Minibinder mutants against a bacterial PfkB family carbohydrate kinase

The target is a PfkB family carbohydrate kinase from Bacteria.

Target sequence: DIAVIGSNMVDLITYTNQMPKEGETLEAPAFKIGCGGKGANQSVAAAKLNSKVLMLTKVGDDIFADNTIRNLESWGINTTYVEKVPCTSSGVAPIFVNANSSNSILIIKGANKFLS

Starting binder sequence: HSEANRMRRQRRIIRRALDQLEDDATILSETEDEDDFTIVFRYRGIIFIILDDFEFDDADSVKRLIKEIVKEMRRESDDDRRRRRR

In silico complex, binder last:
């Protein structure tokens, strides 16, 4: 049995070879939504090893919150202590990945600001 | 500076809580780098992974959280056994 106490993020992953300059619009070849955050990554990893997992975290009251909870539950993770914080966005991390596998990341903590 | 102080305070709070638990808690791993820490411990048959994303006010808040989690995971295990018996 494993209990994970930590953050959950929605990774918003854009693949591009160059970042746009101010005022510029560029086309990028691919976009992916991933499950991120240190807490969520540990929880899913433990669940893949067939451990019984409970995760304690906070999500927003946005469209990402339901997707996050459903993803955790798809791994059999107990979400009883996943709290939706009203009037708050979920944590998201826009990630920009270039062709040589380096990346640039923005962190928007969202509901993770209230982890206490 | 201030991040290191925050992490030091949080680790101290967590350790104090573990010392105050009714049963023995065993620290399995404690890692820290410049920006974060992770504490892994075993208590009452459960492995707890606490990431530095969580800020606790005091040892009592940590103990309450641990006790609530133990209670929920025991309840879940009892429910699983009942379902298998059917």

All structures and binding outcomes here are computed predictions, and none comes from an assay.

1. Entry Asp36Asn, Glu72Phe, Asp80Leu — predicted effect: neutral for binding. Binder position 36 trades its salt bridge with target Lys38 for a hydrogen bond. On the binder's second helix, Phe72 still lies against target Leu54, Thr80 and Tyr81 but cannot make the glutamate's hydrogen bonds to target Asn78 and Thr80. Added nonpolar surface may offset that loss. Binder position 80 only grazes target Lys52 in either form. The starting design remains the incumbent.

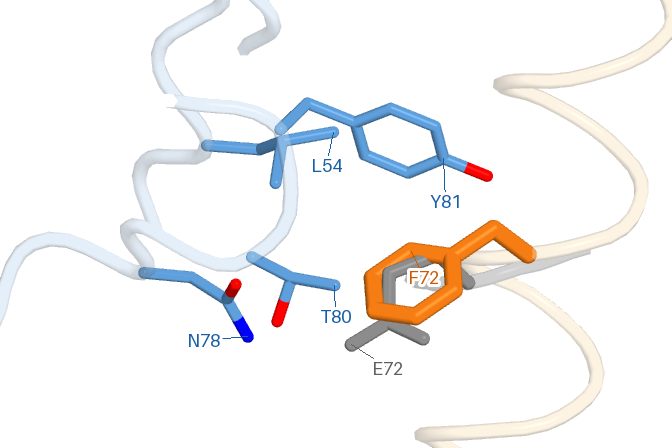
Glu72Phe, with the old side chain in gray, the new one in orange, and target Leu54, Asn78, Thr80 and Tyr81 in blue. These views use one predicted model apiece and draw its polar contacts as dashes; only those that persist from model to model count as bonds in the text.

2. The binder is changed by Leu51Tyr, Glu72Ala and Glu76Ala, with no net effect predicted for binding. On the binder's third strand, Tyr51 keeps the backbone hydrogen bond to target Ile5 and extends to target Val4, Gly39 and Gln42. The alanines give up the helix's hydrogen bonds to target Asn78 and Thr80, so gains on the strand may balance losses on the helix. Nothing is carried forward.

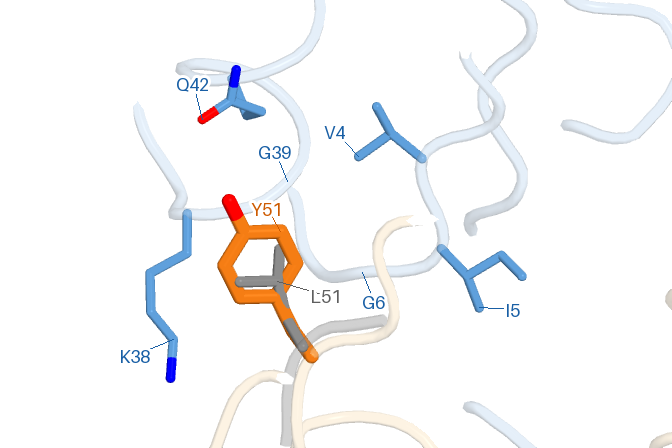
Leu51Tyr with target Val4, Ile5, Gly6, Lys38, Gly39 and Gln42.

3. The predicted effect of Asp53Glu, Phe54Tyr and Ile69Leu on binding is favorable. In the binder loop after the third strand, Glu53 keeps the hydrogen bonds to target Ser7, though not the salt bridge to target Lys38. Binder Tyr54 stays among target Ile5, Leu56, Leu115 and Ser116 and adds a hydrogen bond to the Ser116 backbone. On the helix, binder Leu69 retains target Ile5 and Leu54 while exchanging Ala3 for Leu56 and Tyr81. The new hydrogen bond and the shifted hydrophobic fit may both help, but neither is isolated. This mutant becomes the incumbent.

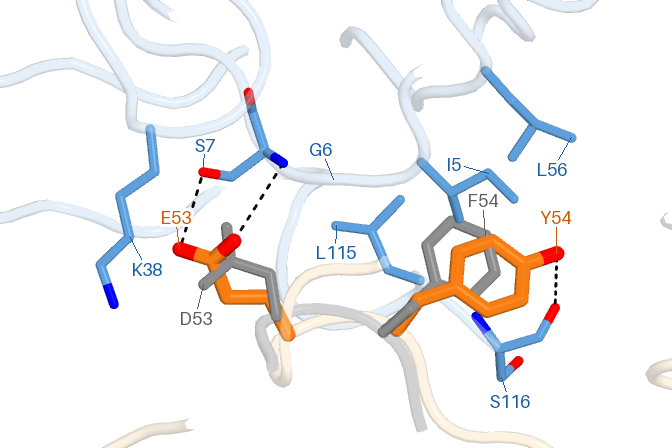
Phe54Tyr and Asp53Glu with target Ile5, Ser7, Lys38, Leu56, Leu115 and Ser116.

4. In terms of predicted binding, Glu32Ala with Ala59Met is an improvement over the incumbent. Binder position 32 is on the first strand and position 59 on the second helix. Neither has a lasting contact with the target before or after mutation, so the contacts do not explain the gain. Both mutations join the incumbent.

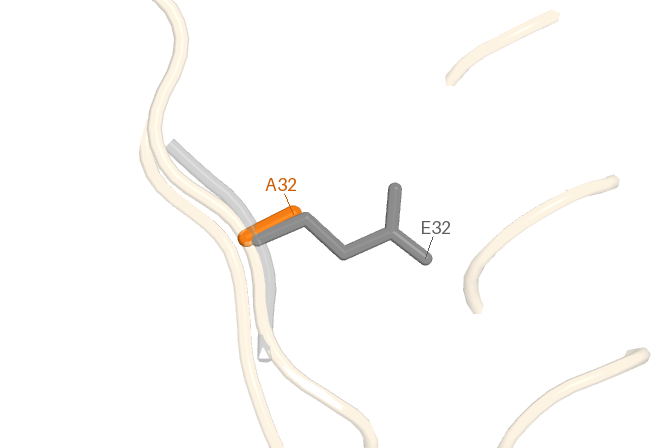
Glu32Ala, with no target residue near enough to draw.

5. Our model estimates that Glu53Asp with Glu55Arg does not change binding. Binder Asp53 keeps the hydrogen bonds to target Ser7 and recovers the salt bridge to target Lys38, suggesting that either acid can serve here. Binder Arg55 adds contact with target Ser116 and still holds target Leu115 backbone to backbone, which may be why the charge reversal is tolerated. The incumbent stands.

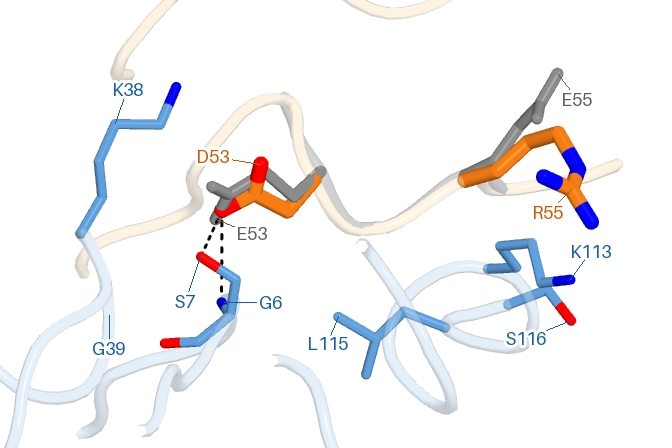
Glu53Asp and Glu55Arg with target Gly6, Ser7, Lys38, Leu115 and Ser116.

6. Entry Leu65Gly, Glu76Arg — predicted effect: unfavorable for binding. Binder Gly65 loses the leucine's contact with target Leu56, and glycine also tends to destabilize a helix. Binder Arg76 loses the hydrogen bond to target Asn78 and the contact with target Lys52, which may repel it. Binder Ser77 also lets go of that lysine. Either mutation could be responsible, and neither is kept.

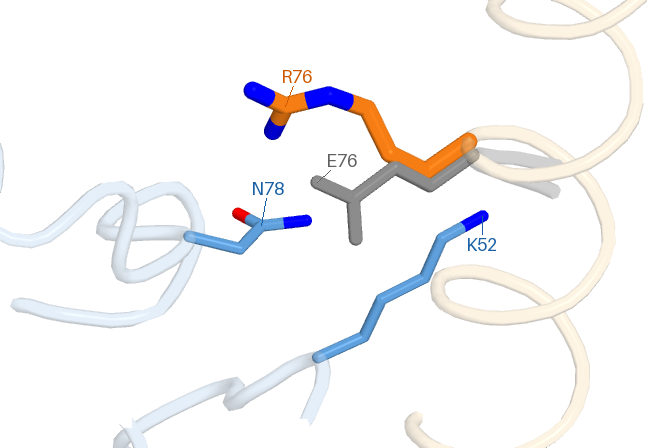
Glu76Arg with target Lys52 and Asn78.

7. The binder is changed by Glu53Tyr and Leu65Ile. What follows for predicted binding is severe impairment. Binder Tyr53 rests against target Ser7 and Lys109 without the glutamate's hydrogen bonds, and neighboring binder Asp52 loses its salt bridge to target Lys38. Binder Ile65 only brushes target Ile5 and Leu56. A bulky ring probably disrupts the loop's polar attachment, though looser helix contact may contribute. The incumbent is retained.

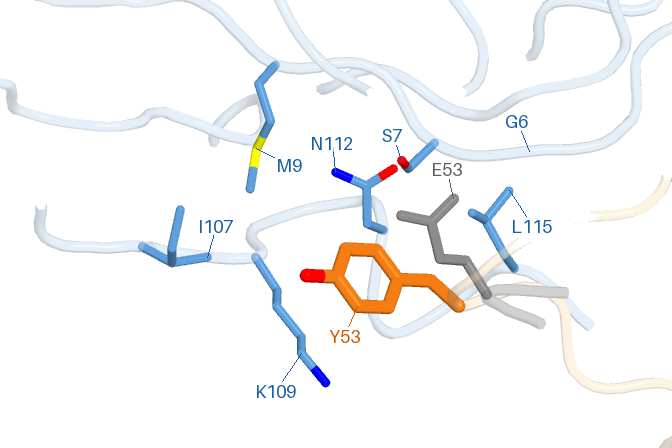
Glu53Tyr with target Gly6, Ser7, Lys109 and Asn112.

8. The computed effect of Ile49His, Glu55Gln and Met73Leu on binding is neutral. Binder His49 preserves the strand's backbone pairing with target Ala3 and Ile5, and trades contact with target Ile2 for a hydrogen bond to target Gln42. Binder Gln55 keeps the backbone link to target Leu115. Binder Leu73 touches only target Leu54, whereas methionine also reaches Asp1, Ile2, Ala3 and Lys52. The intact backbone bonds may cushion these changes. The mutations are not adopted.

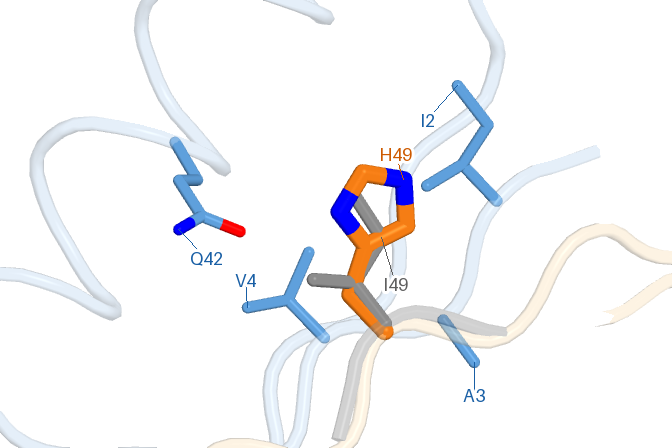
Ile49His with target Ile2, Ala3, Val4 and Gln42.

9. In terms of predicted binding, the mutant with Glu68Thr, Leu69Asn and Glu76Leu is a large step backward from the incumbent. Binder Asn69 retains target Leu56 but loses Ile5, Leu54 and Tyr81, plausibly because a short polar amide suits this hydrophobic patch poorly. Binder Leu76 cannot keep the hydrogen bond to target Asn78, and binder Glu72 loses its own to target Asn78 and Thr80. Binder position 68 has little contact to lose. The incumbent stays.

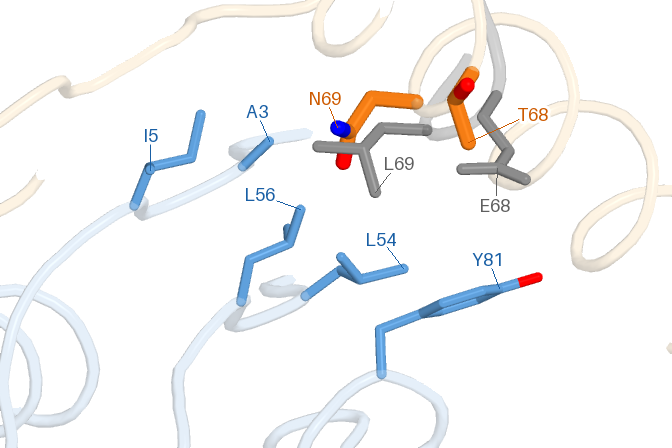
Leu69Asn and Glu68Thr with target Ala3, Ile5, Leu54, Leu56 and Tyr81.

10. Our model estimates that Ile46Phe, Ile49Val and Glu53Leu together greatly diminish binding. The binder strand changes little: Phe46 still touches target Asp1, and Val49 keeps its backbone pairing while losing target Ile2. Binder Leu53 meets target Ser7, Lys109 and Asn112 but makes no hydrogen bonds, and the salt bridge from binder Asp52 to target Lys38 disappears. The resemblance to mutant 7 points to the missing carboxylate at position 53, although neither mutant tests it alone. Nothing is kept.

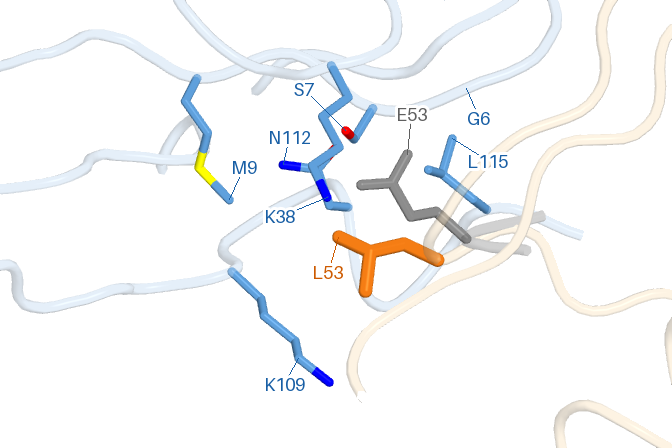
Glu53Leu with target Ser7, Lys38, Lys109 and Asn112.

11. Entry Leu51Asn, Glu68Lys, Leu69Pro — predicted effect: neutral for binding. Binder Asn51 adds hydrogen bonds to target Gln42 and the target Ile5 backbone. Binder Pro69 touches target Ala3, Leu54 and Leu56, while binder Lys68 lies across target Leu56 and Tyr81. Target Lys38 exchanges its salt bridge with binder Asp36 for hydrogen bonds to binder Phe37 and Thr38. Proline usually strains a helix, so the tolerance may reflect its nonpolar ring and the compensating contacts. The incumbent is unchanged.

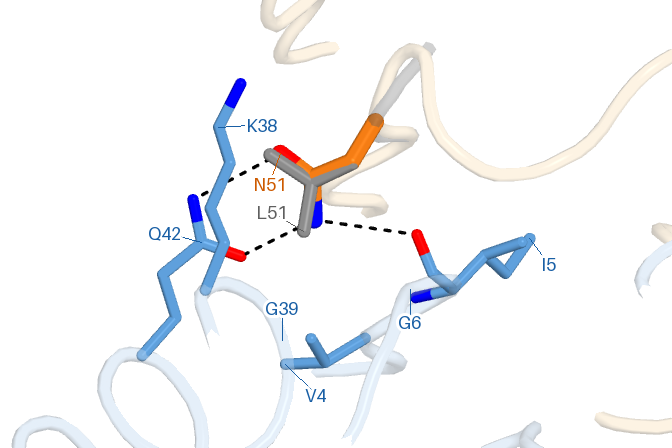
Leu51Asn with target Ile5, Gly6, Lys38 and Gln42.

12. The binder is changed by Glu53Asp and Leu69Val, and the predicted result is impaired binding. Binder Asp53 still hydrogen-bonds to target Ser7. The shorter binder Val69 reaches only target Leu56, losing Ile5, Leu54 and Tyr81, and binder Tyr54 loses touch with target Leu56. Since Asp53 is tolerated in mutant 5, reduced hydrophobic coverage is the likelier cause, although here the aspartate also lacks its salt bridge. The incumbent holds.

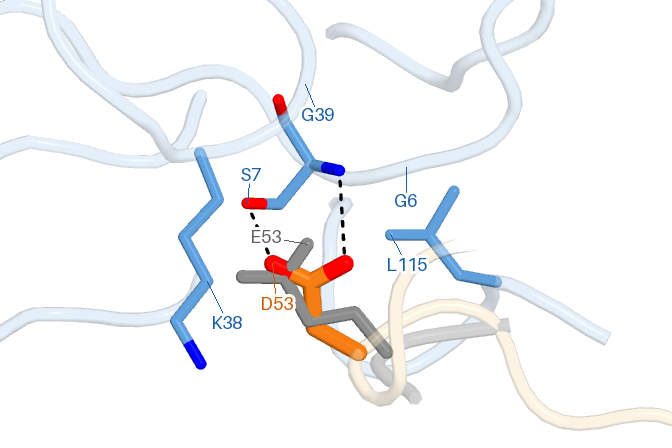
Glu53Asp with target Gly6, Ser7, Lys38, Gly39 and Leu115.

13. The modelled effect of Leu51Arg, Asp52Glu and Glu53Asp on binding is detrimental. Binder Arg51 keeps its backbone bond to target Ile5 but puts a positive charge close to target Lys38. Binder Glu52 loses the aspartate's salt bridge to that lysine, and binder Asp53 bonds to the side chain of target Ser7 but not its backbone. A poorer charge match around the lysine is a plausible cause. The mutations are dropped.

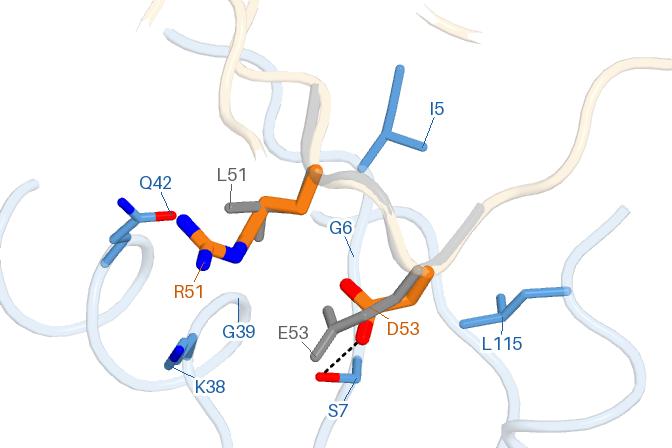
Leu51Arg and Glu53Asp with target Ile5, Gly6, Ser7 and Lys38.

14. In terms of predicted binding, Glu68Asp with Glu72Tyr is neither a gain nor a loss relative to the incumbent. Binder Tyr72 reproduces the glutamate's role, lying against target Leu54 and Tyr81 and hydrogen-bonding to target Asn78 and Thr80. Binder position 68 still only skims target Tyr81. Changes elsewhere may cancel: binder Glu53 gains a salt bridge to target Lys38, for example, while binder Glu76 loses its hydrogen bond to target Asn78. The incumbent remains.

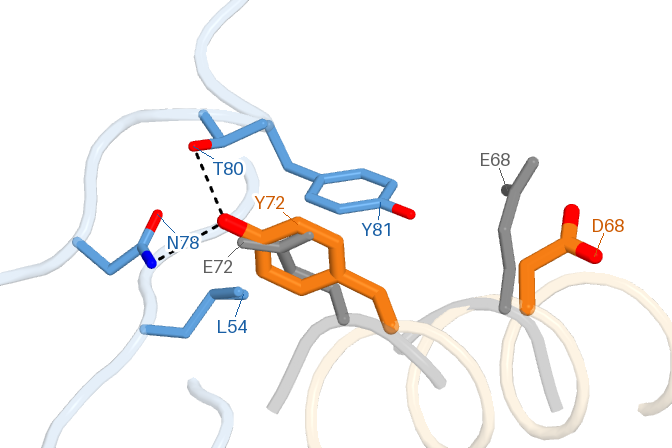
Glu72Tyr and Glu68Asp with target Leu54, Asn78, Thr80 and Tyr81.

15. Our model estimates that Leu69Arg with Glu76Asn sharply diminishes binding. Binder Arg69 touches only target Tyr81, leaving Ile5, Leu54 and Leu56, as might be expected of a charged group facing a nonpolar surface. Binder Asn76 scarcely reaches target Lys52 and Asn78. Hydrogen bonds from binder Glu72 to target Thr80 and from binder Ser77 to target Lys52 also vanish. Because mutant 2 tolerates alanine at binder position 76, position 69 is the stronger suspect. Neither mutation is kept.

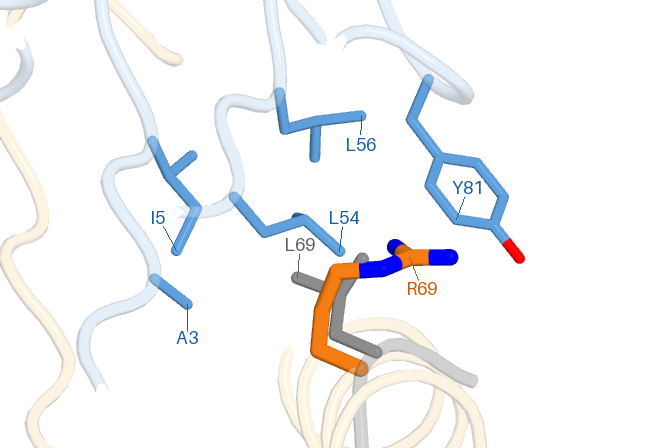
Leu69Arg with target Ala3, Ile5, Leu54, Leu56 and Tyr81.

16. Entry Tyr54Ile, Glu68Gln — predicted effect: unfavorable for binding. Binder Ile54 still touches target Ile5, Leu115 and Ser116, but loses target Leu56 and the hydrogen bond to the Ser116 backbone. Binder Glu53 also loses its bond to the target Ser7 backbone, and binder Leu69 parts from target Leu56. Binder Gln68 makes firmer contact with target Tyr81, so removal of the tyrosine seems the likelier cause. The incumbent stands.

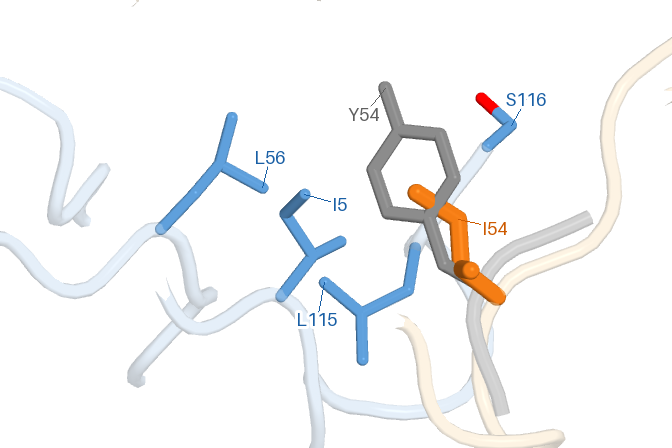
Tyr54Ile with target Ile5, Leu56, Leu115 and Ser116.

The best design overall is mutant 4, which carries Glu32Ala, Asp53Glu, Phe54Tyr, Ala59Met and Ile69Leu. It is predicted to bind better than the starting design, and its interface is modelled with confidence.

Final binder sequence: HSEANRMRRQRRIIRRALDQLEDDATILSETADEDDFTIVFRYRGIIFIILDEYEFDDMDSVKRLIKELVKEMRRESDDDRRRRRR

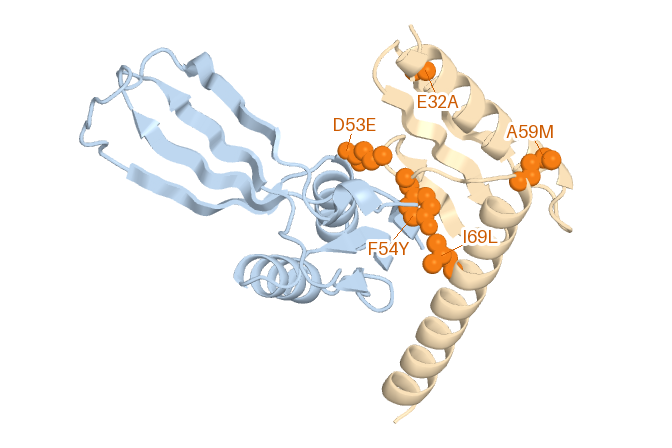
The final complex, with the target in pale blue, the binder in pale orange, and side chains that differ from the start as orange spheres.

Against this target, the predictions favor a paired strand supported by a loop and a helix. Every mutant combines mutations, so the preferences at single positions are inferences. Binder positions 47, 49 and 51 pair through their backbones with target Asp1, Ala3 and Ile5. Side chains have some freedom here, with histidine tolerated at 49 and tyrosine or asparagine at 51. Arginine at 51, beside target Lys38, is best avoided.

In the binder loop, the predictions favor Asp52 for target Lys38 and an acid at 53 to hydrogen-bond with target Ser7. Tyrosine or leucine at 53 accompanies large losses. Binder position 54 suits an aromatic ring that spans target Ile5, Leu56 and Leu115, with tyrosine also bonding to the target Ser116 backbone.

On the binder helix, the predictions favor leucines at 65 and 69, which together cover target Ile5, Leu54, Leu56 and Tyr81. Glycine or isoleucine at 65 and valine, asparagine or arginine at 69 all appear in mutants predicted to bind worse, while proline at 69 is tolerated alongside other new contacts. Binder positions 55 and 72 are more permissive. Glutamate at 76 suits target Lys52 and Asn78 but appears dispensable. Binder Ala32 and Met59 are favored as a pair, for reasons the contacts do not show.